The surface this minibinder covers is made of a few exposed strands, rich in isoleucine and valine, along with a glycine-rich turn and one face of a neighboring helix. It belongs to coenzyme PQQ synthesis protein D (PqqD) from Eubacteriales. All structures and binding outcomes here come from computational prediction, not measurement.

Target sequence: MESYKVKPGYVLREIAEEYLAVPVGTGGEIVILNPVSKLLWERMQAPQTLDELTAAVTDEYEIDPAEARNDILAFLTNLKNSNLLAE

Starting binder, 74 residues: PFEVPAKNLEDEEDLKKFLELRKPIVEYLKKQGISLRNITIDGYEIKDGYLSLPKIYRIGNEEIPLDLEEIFNQ

Predicted structure:
């Protein structure tokens, strides 16, 4: 069972109805989040499985669980490819 | 041209500058038919008091080189 956690060192900001995870310091990558991916980012401050993340989304939003799972997989892939997942 | 004065993106004013620089890139990508999903990851650099954007934009598994001169200068 695989769990996912985001790397530390980001501050979550809201500006003009956009949510952003901003790295502390200078240079790096900003993560632009919508409300669903903001929920995921917040949960992933601690290790989370795909099932736990899917449940968090479907508990908060009226989204088909299979669709939510696919969206979450895409989110995790983006984080992994950008080296934003903790080991 | 592709740089603006900024100190760090923890400051709200400097973060707004980043968002303004990002807008032409987003429009360019939309014109290229590239879908910006619910999640984007944007690089940046702050050097010598100036904020700049990368020449390569990453979306999912793809890296998309940007012609910043074309995007910002006509």
């Amino acid at each position: 069972m695989e769990s996912y956690k985001v790397k530390p060192g980001y501050v979550l900001r809201e500006i003009a109805e956009e949510y952003l995870a901003v790295p502390v310091g200078t240079g790096g990558e900003i993560v632009i989040l919508n409300p669903v991916s903001k929920l995921l980012w917040e949960r992933m401050q601690a290790p989370q499985t795909l099932d736990e993340l899917t449940a968090a989304v479907t508990d908060e939003y009226e989204i088909d669980p299979a669709e939510a799972r696919n969206d979450i997989l895409a989110f995790l892939t983006n984080l992994k490819n950008s080296n934003l997942l903790a080991e | 041209p592709f740089e603006v004065p900024a100190k760090n993106l923890e400051d709200e004013e400097d973060l707004k500058k980043f968002l303004e620089l990002r807008k032409p890139i987003v429009e360019y990508l939309k014109k290229q038919g590239i879908s910006l999903r619910n999640i984007t990851i944007d690089g940046y650099e702050i050097k010598d008091g100036y904020l700049s954007l990368p020449k390569i934009y990453r979306i999912g598994n793809e890296e998309i080189p940007l012609d910043l001169e074309e995007i910002f200068n006509q």

The binder's first helix lies across target Ile15, Leu20 and Val22, while its first strand pairs with the target strand carrying Ile30 and Ile32. Each candidate is made from the best design so far, called the reference, and compared with it.

## Candidate 1: the first helix

Binder Leu15 touches target Arg13, Ile15, Leu20 and Val22, and binder Leu19 also meets Ile15. What do L15Q and L19H do?

Result: The candidate ranks worse and has no reliable pose. Polar side chains probably suit this greasy patch poorly, though neither substitution is tested alone.

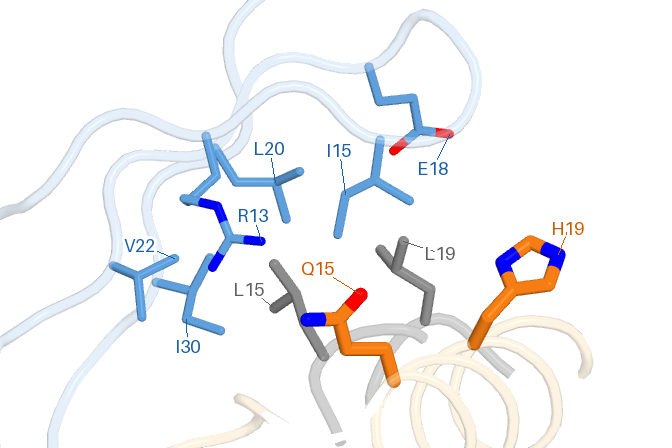
L15Q and L19H overlaid on the reference pose near target Ile15 and Leu20, with old side chains gray, new ones orange and target residues blue. Only one of the repeated predictions is pictured each time, with dashes for its possible hydrogen bonds; the description keeps to bonds found in a majority of the models.

## Candidate 2: a ring and a charge

Binder Phe18 rests on target Ile30, and binder Arg58 forms a salt bridge with target Glu29. How does F18A with R58E fare?

Result: The pair is computed to be unfavorable, and its placement is uncertain. Lost packing, repulsion from Glu29 or both could be responsible.

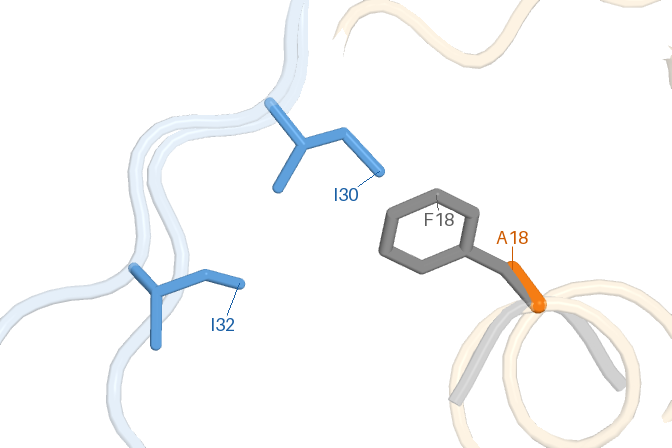
F18A overlaid on the reference pose, beside target Ile30 and Ile32.

## Candidate 3: glutamate at 44

Binder Tyr44 lies against target Pro23 and Gly27 through Ile30, hydrogen bonding to both glycines. What comes of Y44E?

Result: The ranking is essentially unchanged, so the reference stays. Glu44 sits near the like charge of target Glu29, but new contacts elsewhere, including binder Leu9 on Pro23, may compensate.

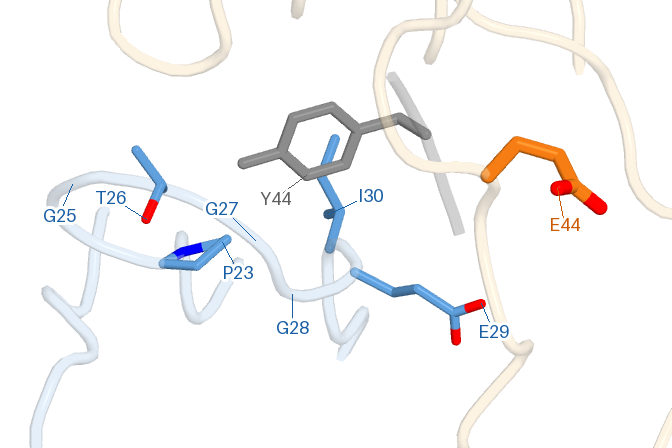
Y44E beside target Pro23 and Gly25 through Ile30.

## Candidate 4: asparagine at 40

Binder Thr40 touches target Ile32 and pairs with its backbone. What does T40N change?

Result: It is predicted to bind better and becomes the reference. The binder shifts, with Asn40 making backbone hydrogen bonds to target Asn34 and Ser37, and binder Leu9 reaching target Val22 and Pro23. The gain may reflect this whole rearrangement.

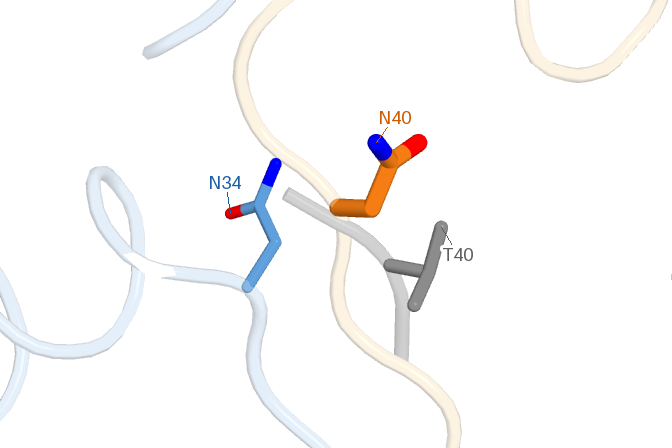
T40N near target Asn34, with the old binder overlaid on the new pose.

## Candidate 5: along the first strand

Binder Arg37, in a loop, now forms a salt bridge with target Asp71, while binder Asp42 and Tyr44 pair with the backbones of target Ile32 and Ile30. What follows from R37N, D42I and Y44F?

Result: The trio outperforms the reference in silico and is carried forward. The pose shifts again: Ile42 pairs with Ile30 and leans on Ile32, Phe44 covers the target's turn, and Asn37 has no lasting contact. A more hydrophobic strand plausibly helps, but the credit cannot be divided.

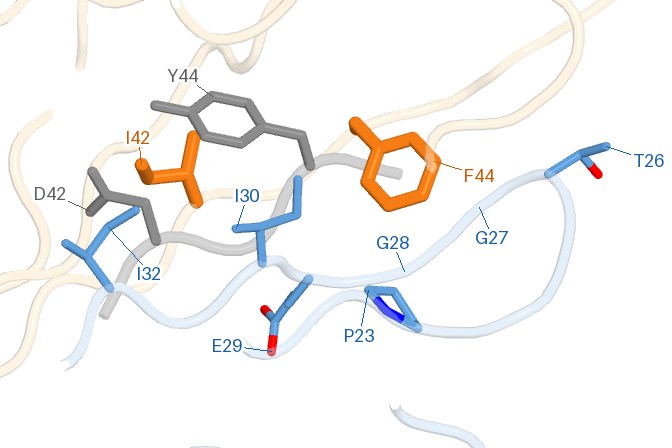
Y44F and D42I near target Pro23, Ile30 and Ile32, with the old binder overlaid on the new pose.

## Candidate 6: alanine at 41

Binder Ile41 extends from the first strand onto target Glu29 and Val31. How does I41A compare?

Result: It ranks far worse, with no dependable pose. Alanine is probably too short to supply the packing that supports the paired strands.

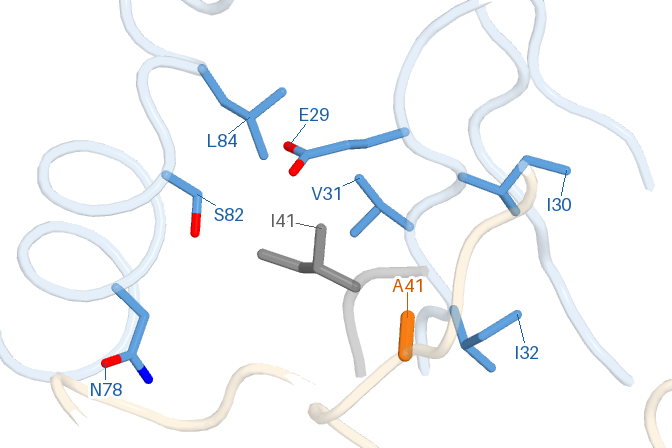
I41A overlaid on the reference pose near target Glu29, Val31 and Asn78.

## Candidate 7: positions 39 and 44

Binder loop residue Ile39 touches target Val31, Phe75 and Asn78, while binder Phe44 covers the turn. What happens with I39N and F44L?

Result: Predicted binding falls sharply, and the complex is left uncertain. A polar amide among hydrophobic neighbors could be costly, as could losing the flat ring.

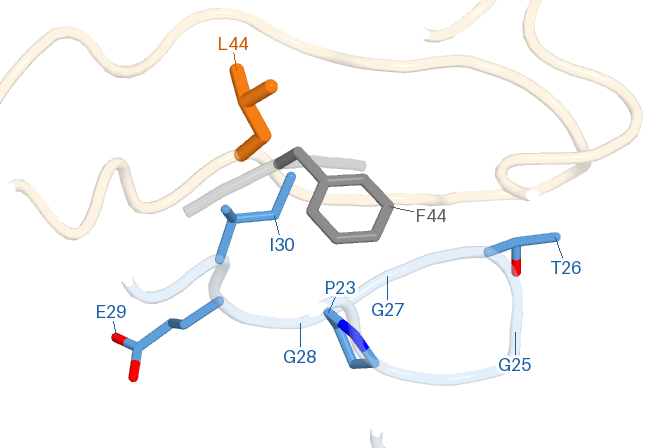
F44L overlaid on the reference pose near target Pro23, Gly27 and Gly28.

## Candidate 8: tyrosine at 40

In the current pose, binder Asn40 touches target Ile32 and pairs with its backbone. What is the effect of N40Y?

Result: The substitution is computed to be strongly unfavorable. No trustworthy pose shows why, though a bulky ring might crowd the strand pairing.

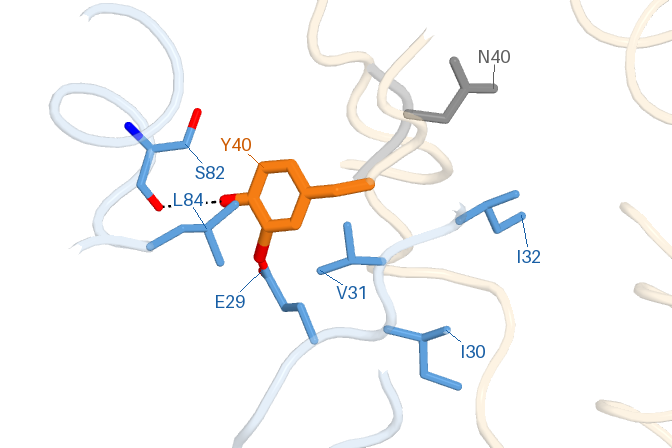
N40Y with target Glu29 through Ile32, Ser82 and Leu84.

## Candidate 9: positions 8, 42 and 44

Binder Asn8 grazes target Gly25, while binder Ile42 and Phe44 pair with target Ile30 and Gly28. What do N8S, I42G and F44Y do together?

Result: This candidate underperforms badly in silico. Ser8 has no stable contact, Gly42 only brushes target Glu29, and Tyr44 takes over the pairing with Ile30. Flexible glycine may loosen the strand, although its effect is not isolated.

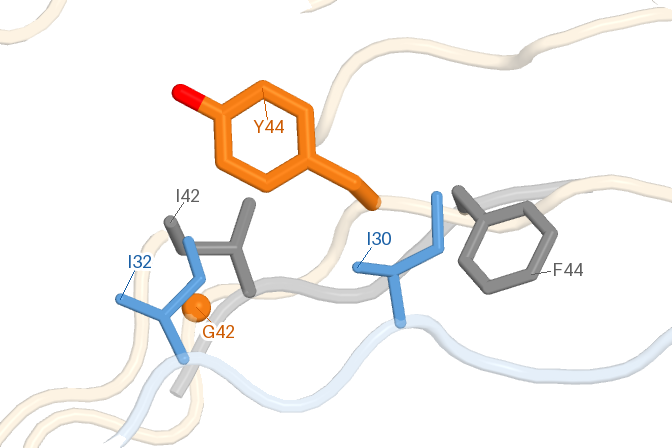
F44Y and I42G near target Ile30 and Ile32, with the old binder overlaid on the new pose.

## Candidate 10: threonine at 9

Binder Leu9, in the loop before the first helix, rests on target Ile30. Where does L9T land?

Result: It is predicted to bind much worse and cannot be placed with confidence. Shorter, more polar threonine likely covers Ile30 less well.

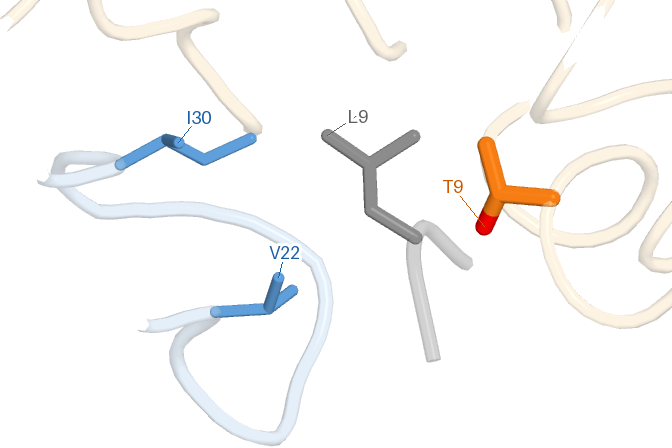
L9T overlaid on the reference pose near target Val22 and Ile30.

## Candidate 11: glutamine at 10

Binder Glu10 touches target Val24 and hydrogen bonds with target Arg13 and Gly25. What does removing its charge through E10Q do?

Result: E10Q is predicted to boost binding and joins the reference. Gln10 keeps the backbone bond to Arg13, touches target Val11 and bonds to the backbone of target Val22 and Pro23. Unlike glutamate, its amide can donate hydrogen bonds to carbonyls, which likely explains the gain.

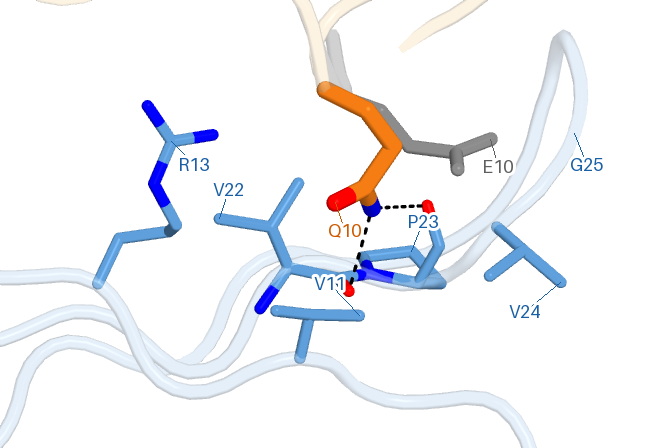
E10Q among target Val11, Arg13, Val22 and Pro23.

## Candidate 12: phenylalanine at 38

Binder loop residue Asn38 hydrogen bonds to Asn78 on the target helix. How does N38F fare?

Result: The ranking drops steeply, and no convincing pose emerges. Phenylalanine's side chain cannot make that bond and may be too large here.

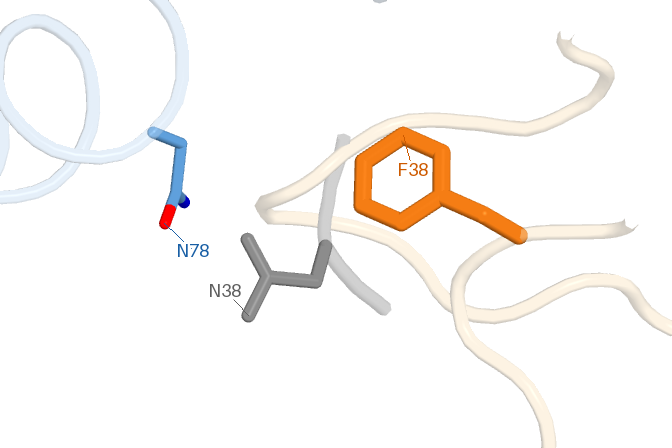
N38F overlaid on the reference pose beside target Asn78.

## Candidate 13: phenylalanine at 10

Binder Gln10 bonds to the backbone of target Val22 and Pro23. What about Q10F?

Result: It ranks worse. The ring contacts target Val11 and Val22 through Val24, but the amide's bonds vanish and the binder helix loses some packing. Hydrophobic contact seems an inadequate replacement.

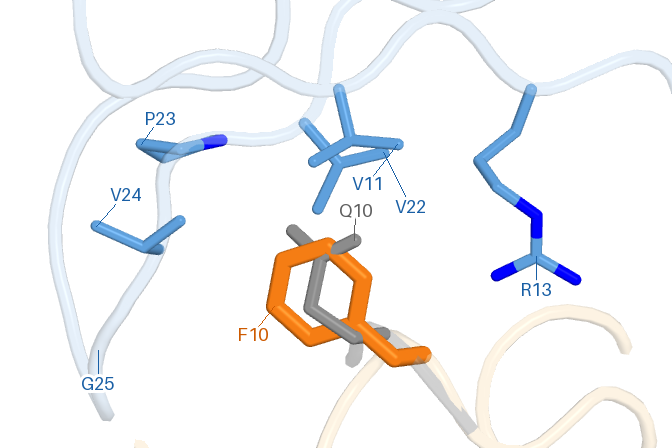
Q10F among target Val11, Val22, Pro23 and Val24.

## Candidate 14: positions 12 and 40

Binder Glu12, in the first helix, touches target Ile15, and binder Asn40 pairs with target Ile32. What do E12R and N40Q bring?

Result: The pair is computed to be neutral and is not kept. Both new residues preserve the old contacts, which suggests some tolerance at these positions.

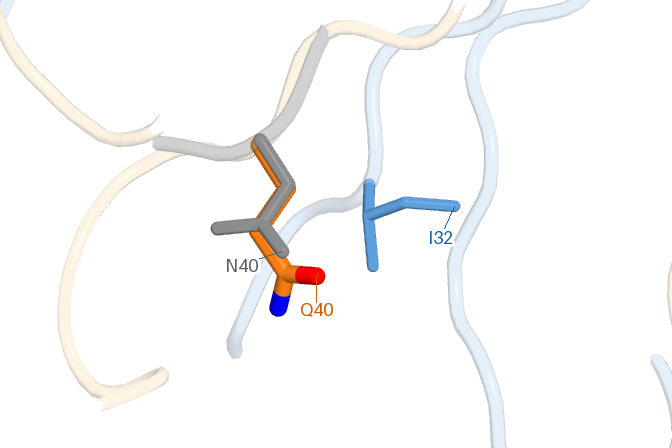
N40Q beside target Ile32.

## Candidate 15: asparagine at 18

Binder Phe18 reaches from the helix to target Ile30. How does F18N compare?

Result: It is predicted to diminish binding greatly, leaving no reliable pose. This single substitution suggests that the ring's hydrophobic bulk matters, whether for covering Ile30 or supporting the binder's fold.

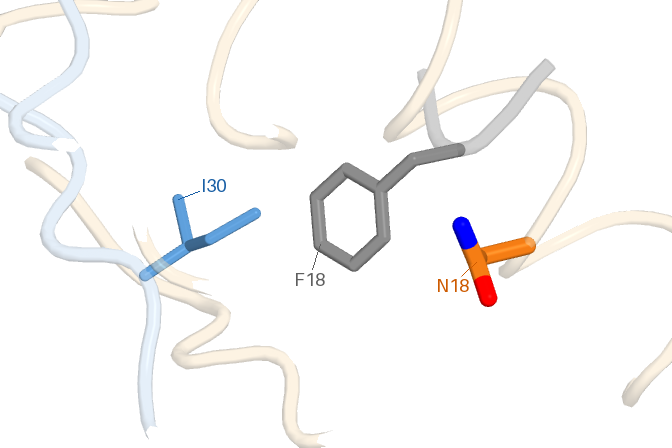
F18N overlaid on the reference pose beside target Ile30.

## Candidate 16: positions 10, 18 and 38

Binder Gln10, Phe18 and Asn38 engage target Val22, Ile30 and Asn78, respectively. What happens with Q10E, F18M and N38K?

Result: The combination ranks far worse, with an uncertain pose. Q10E reverses an earlier gain and probably contributes, but the other two have no separate test.

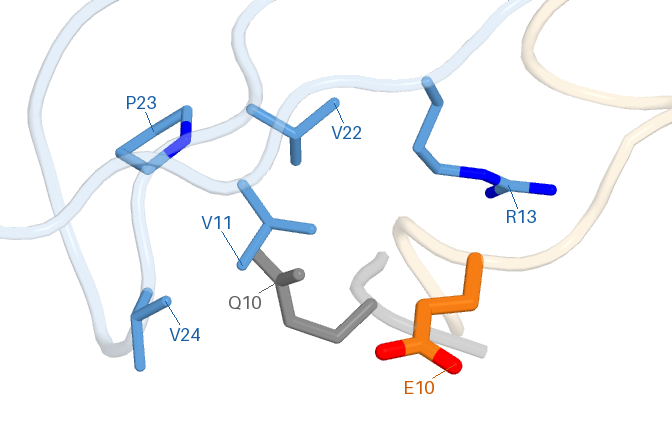
Q10E near target Arg13, Val22 and Pro23.

## Candidate 17: two loop positions

Binder Ile39 contacts target Val31, Phe75 and Asn78, whereas binder Pro54 has no consistent target contact. What do I39M and P54S do?

Result: They are computed to be favorable, and both enter the reference. Met39 keeps those contacts and adds target Leu33 and Leu79, while Ser54 stays off the interface. Flexible methionine may better fill the space between strand and helix, though P54S could also contribute.

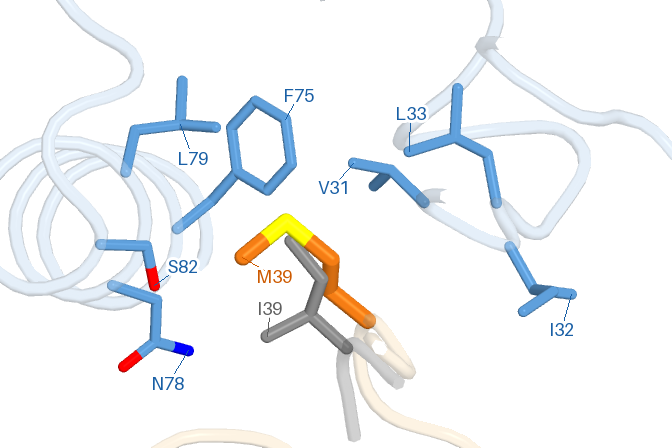
I39M among target Val31, Leu33, Phe75 and Leu79.

## Candidate 18: lysine at 44

Binder Phe44 covers target Pro23, Thr26, Gly27, Gly28 and Ile30. What is the effect of F44K?

Result: It underperforms by a wide margin in silico. Lys44 only skims target Gly28 and Glu29, and the binder helix loses contacts. Since glutamate was tolerated here earlier, reliance on the ring may depend on the surrounding design or on what replaces it.

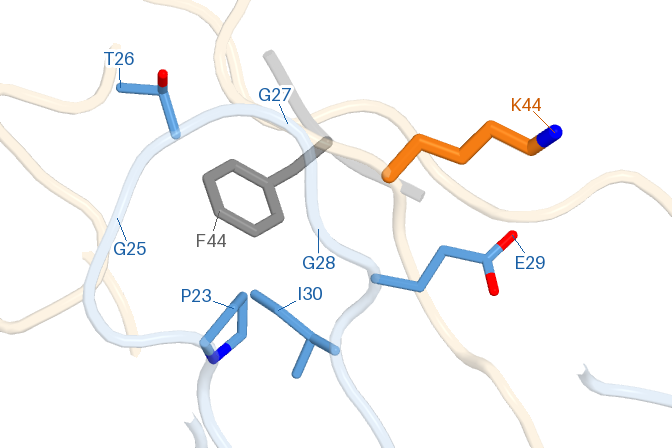
F44K beside target Pro23, Gly28 and Glu29.

## Candidate 19: arginine at 39

Binder Met39 sits among target Val31, Leu33, Phe75, Asn78 and Leu79. How does M39R fare?

Result: It is predicted to bind far worse. Arg39 retains only Phe75 from that group and touches target Ser37, probably because its charge is costly to bury.

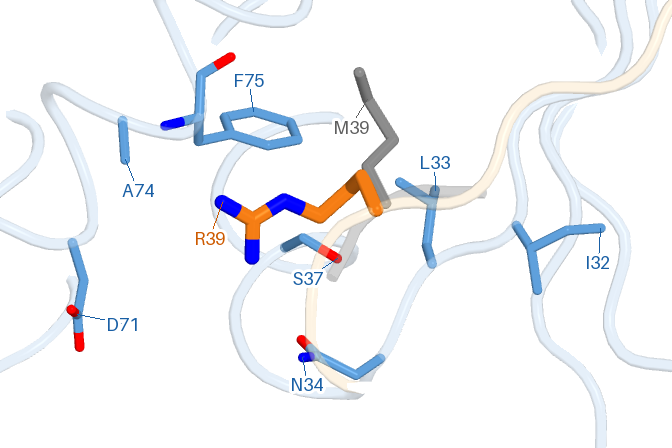
M39R near target Leu33, Ser37 and Phe75.

## What the predictions favor

The best design is candidate 17, which ranks far better than the start and carries E10Q, R37N, I39M, T40N, D42I, Y44F and P54S.

Final sequence: PFEVPAKNLQDEEDLKKFLELRKPIVEYLKKQGISLNNMNIIGFEIKDGYLSLSKIYRIGNEEIPLDLEEIFNQ

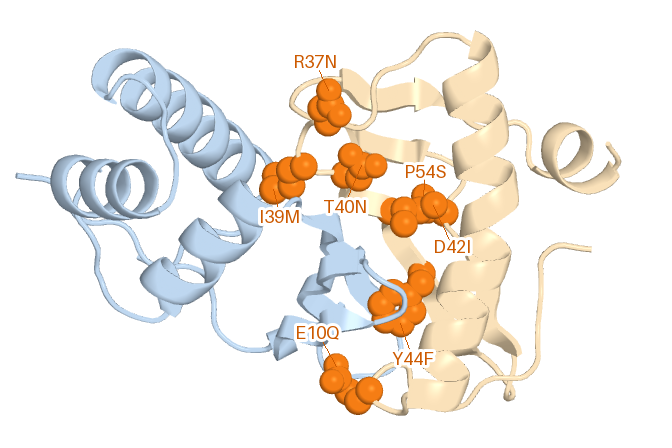
The final complex, with the target pale blue, the binder pale orange and side chains that differ from the start as orange spheres.

The predictions favor a binder strand that pairs with the target backbone at Gly28, Ile30 and Ile32. On that binder strand they prefer isoleucine at 41 and an amide at 40, with Ile42 and Phe44 favored as part of a combination. Just before it, binder position 39 suits a hydrophobic side chain such as methionine, reaching toward target Phe75 and Leu79.

Binder Leu9, Leu15, Phe18 and Leu19 provide hydrophobic cover for target Ile15, Leu20, Val22 and Ile30. Binder position 10 does best with glutamine, a hydrogen bond donor for the target backbone. Binder Arg58 keeps its salt bridge to target Glu29, though its value is never isolated.

The predictions disfavor small or polar replacements on the hydrophobic patch, alanine at binder position 41, aromatic rings at 10, 38 and 40, and positive charges at 39 and 44.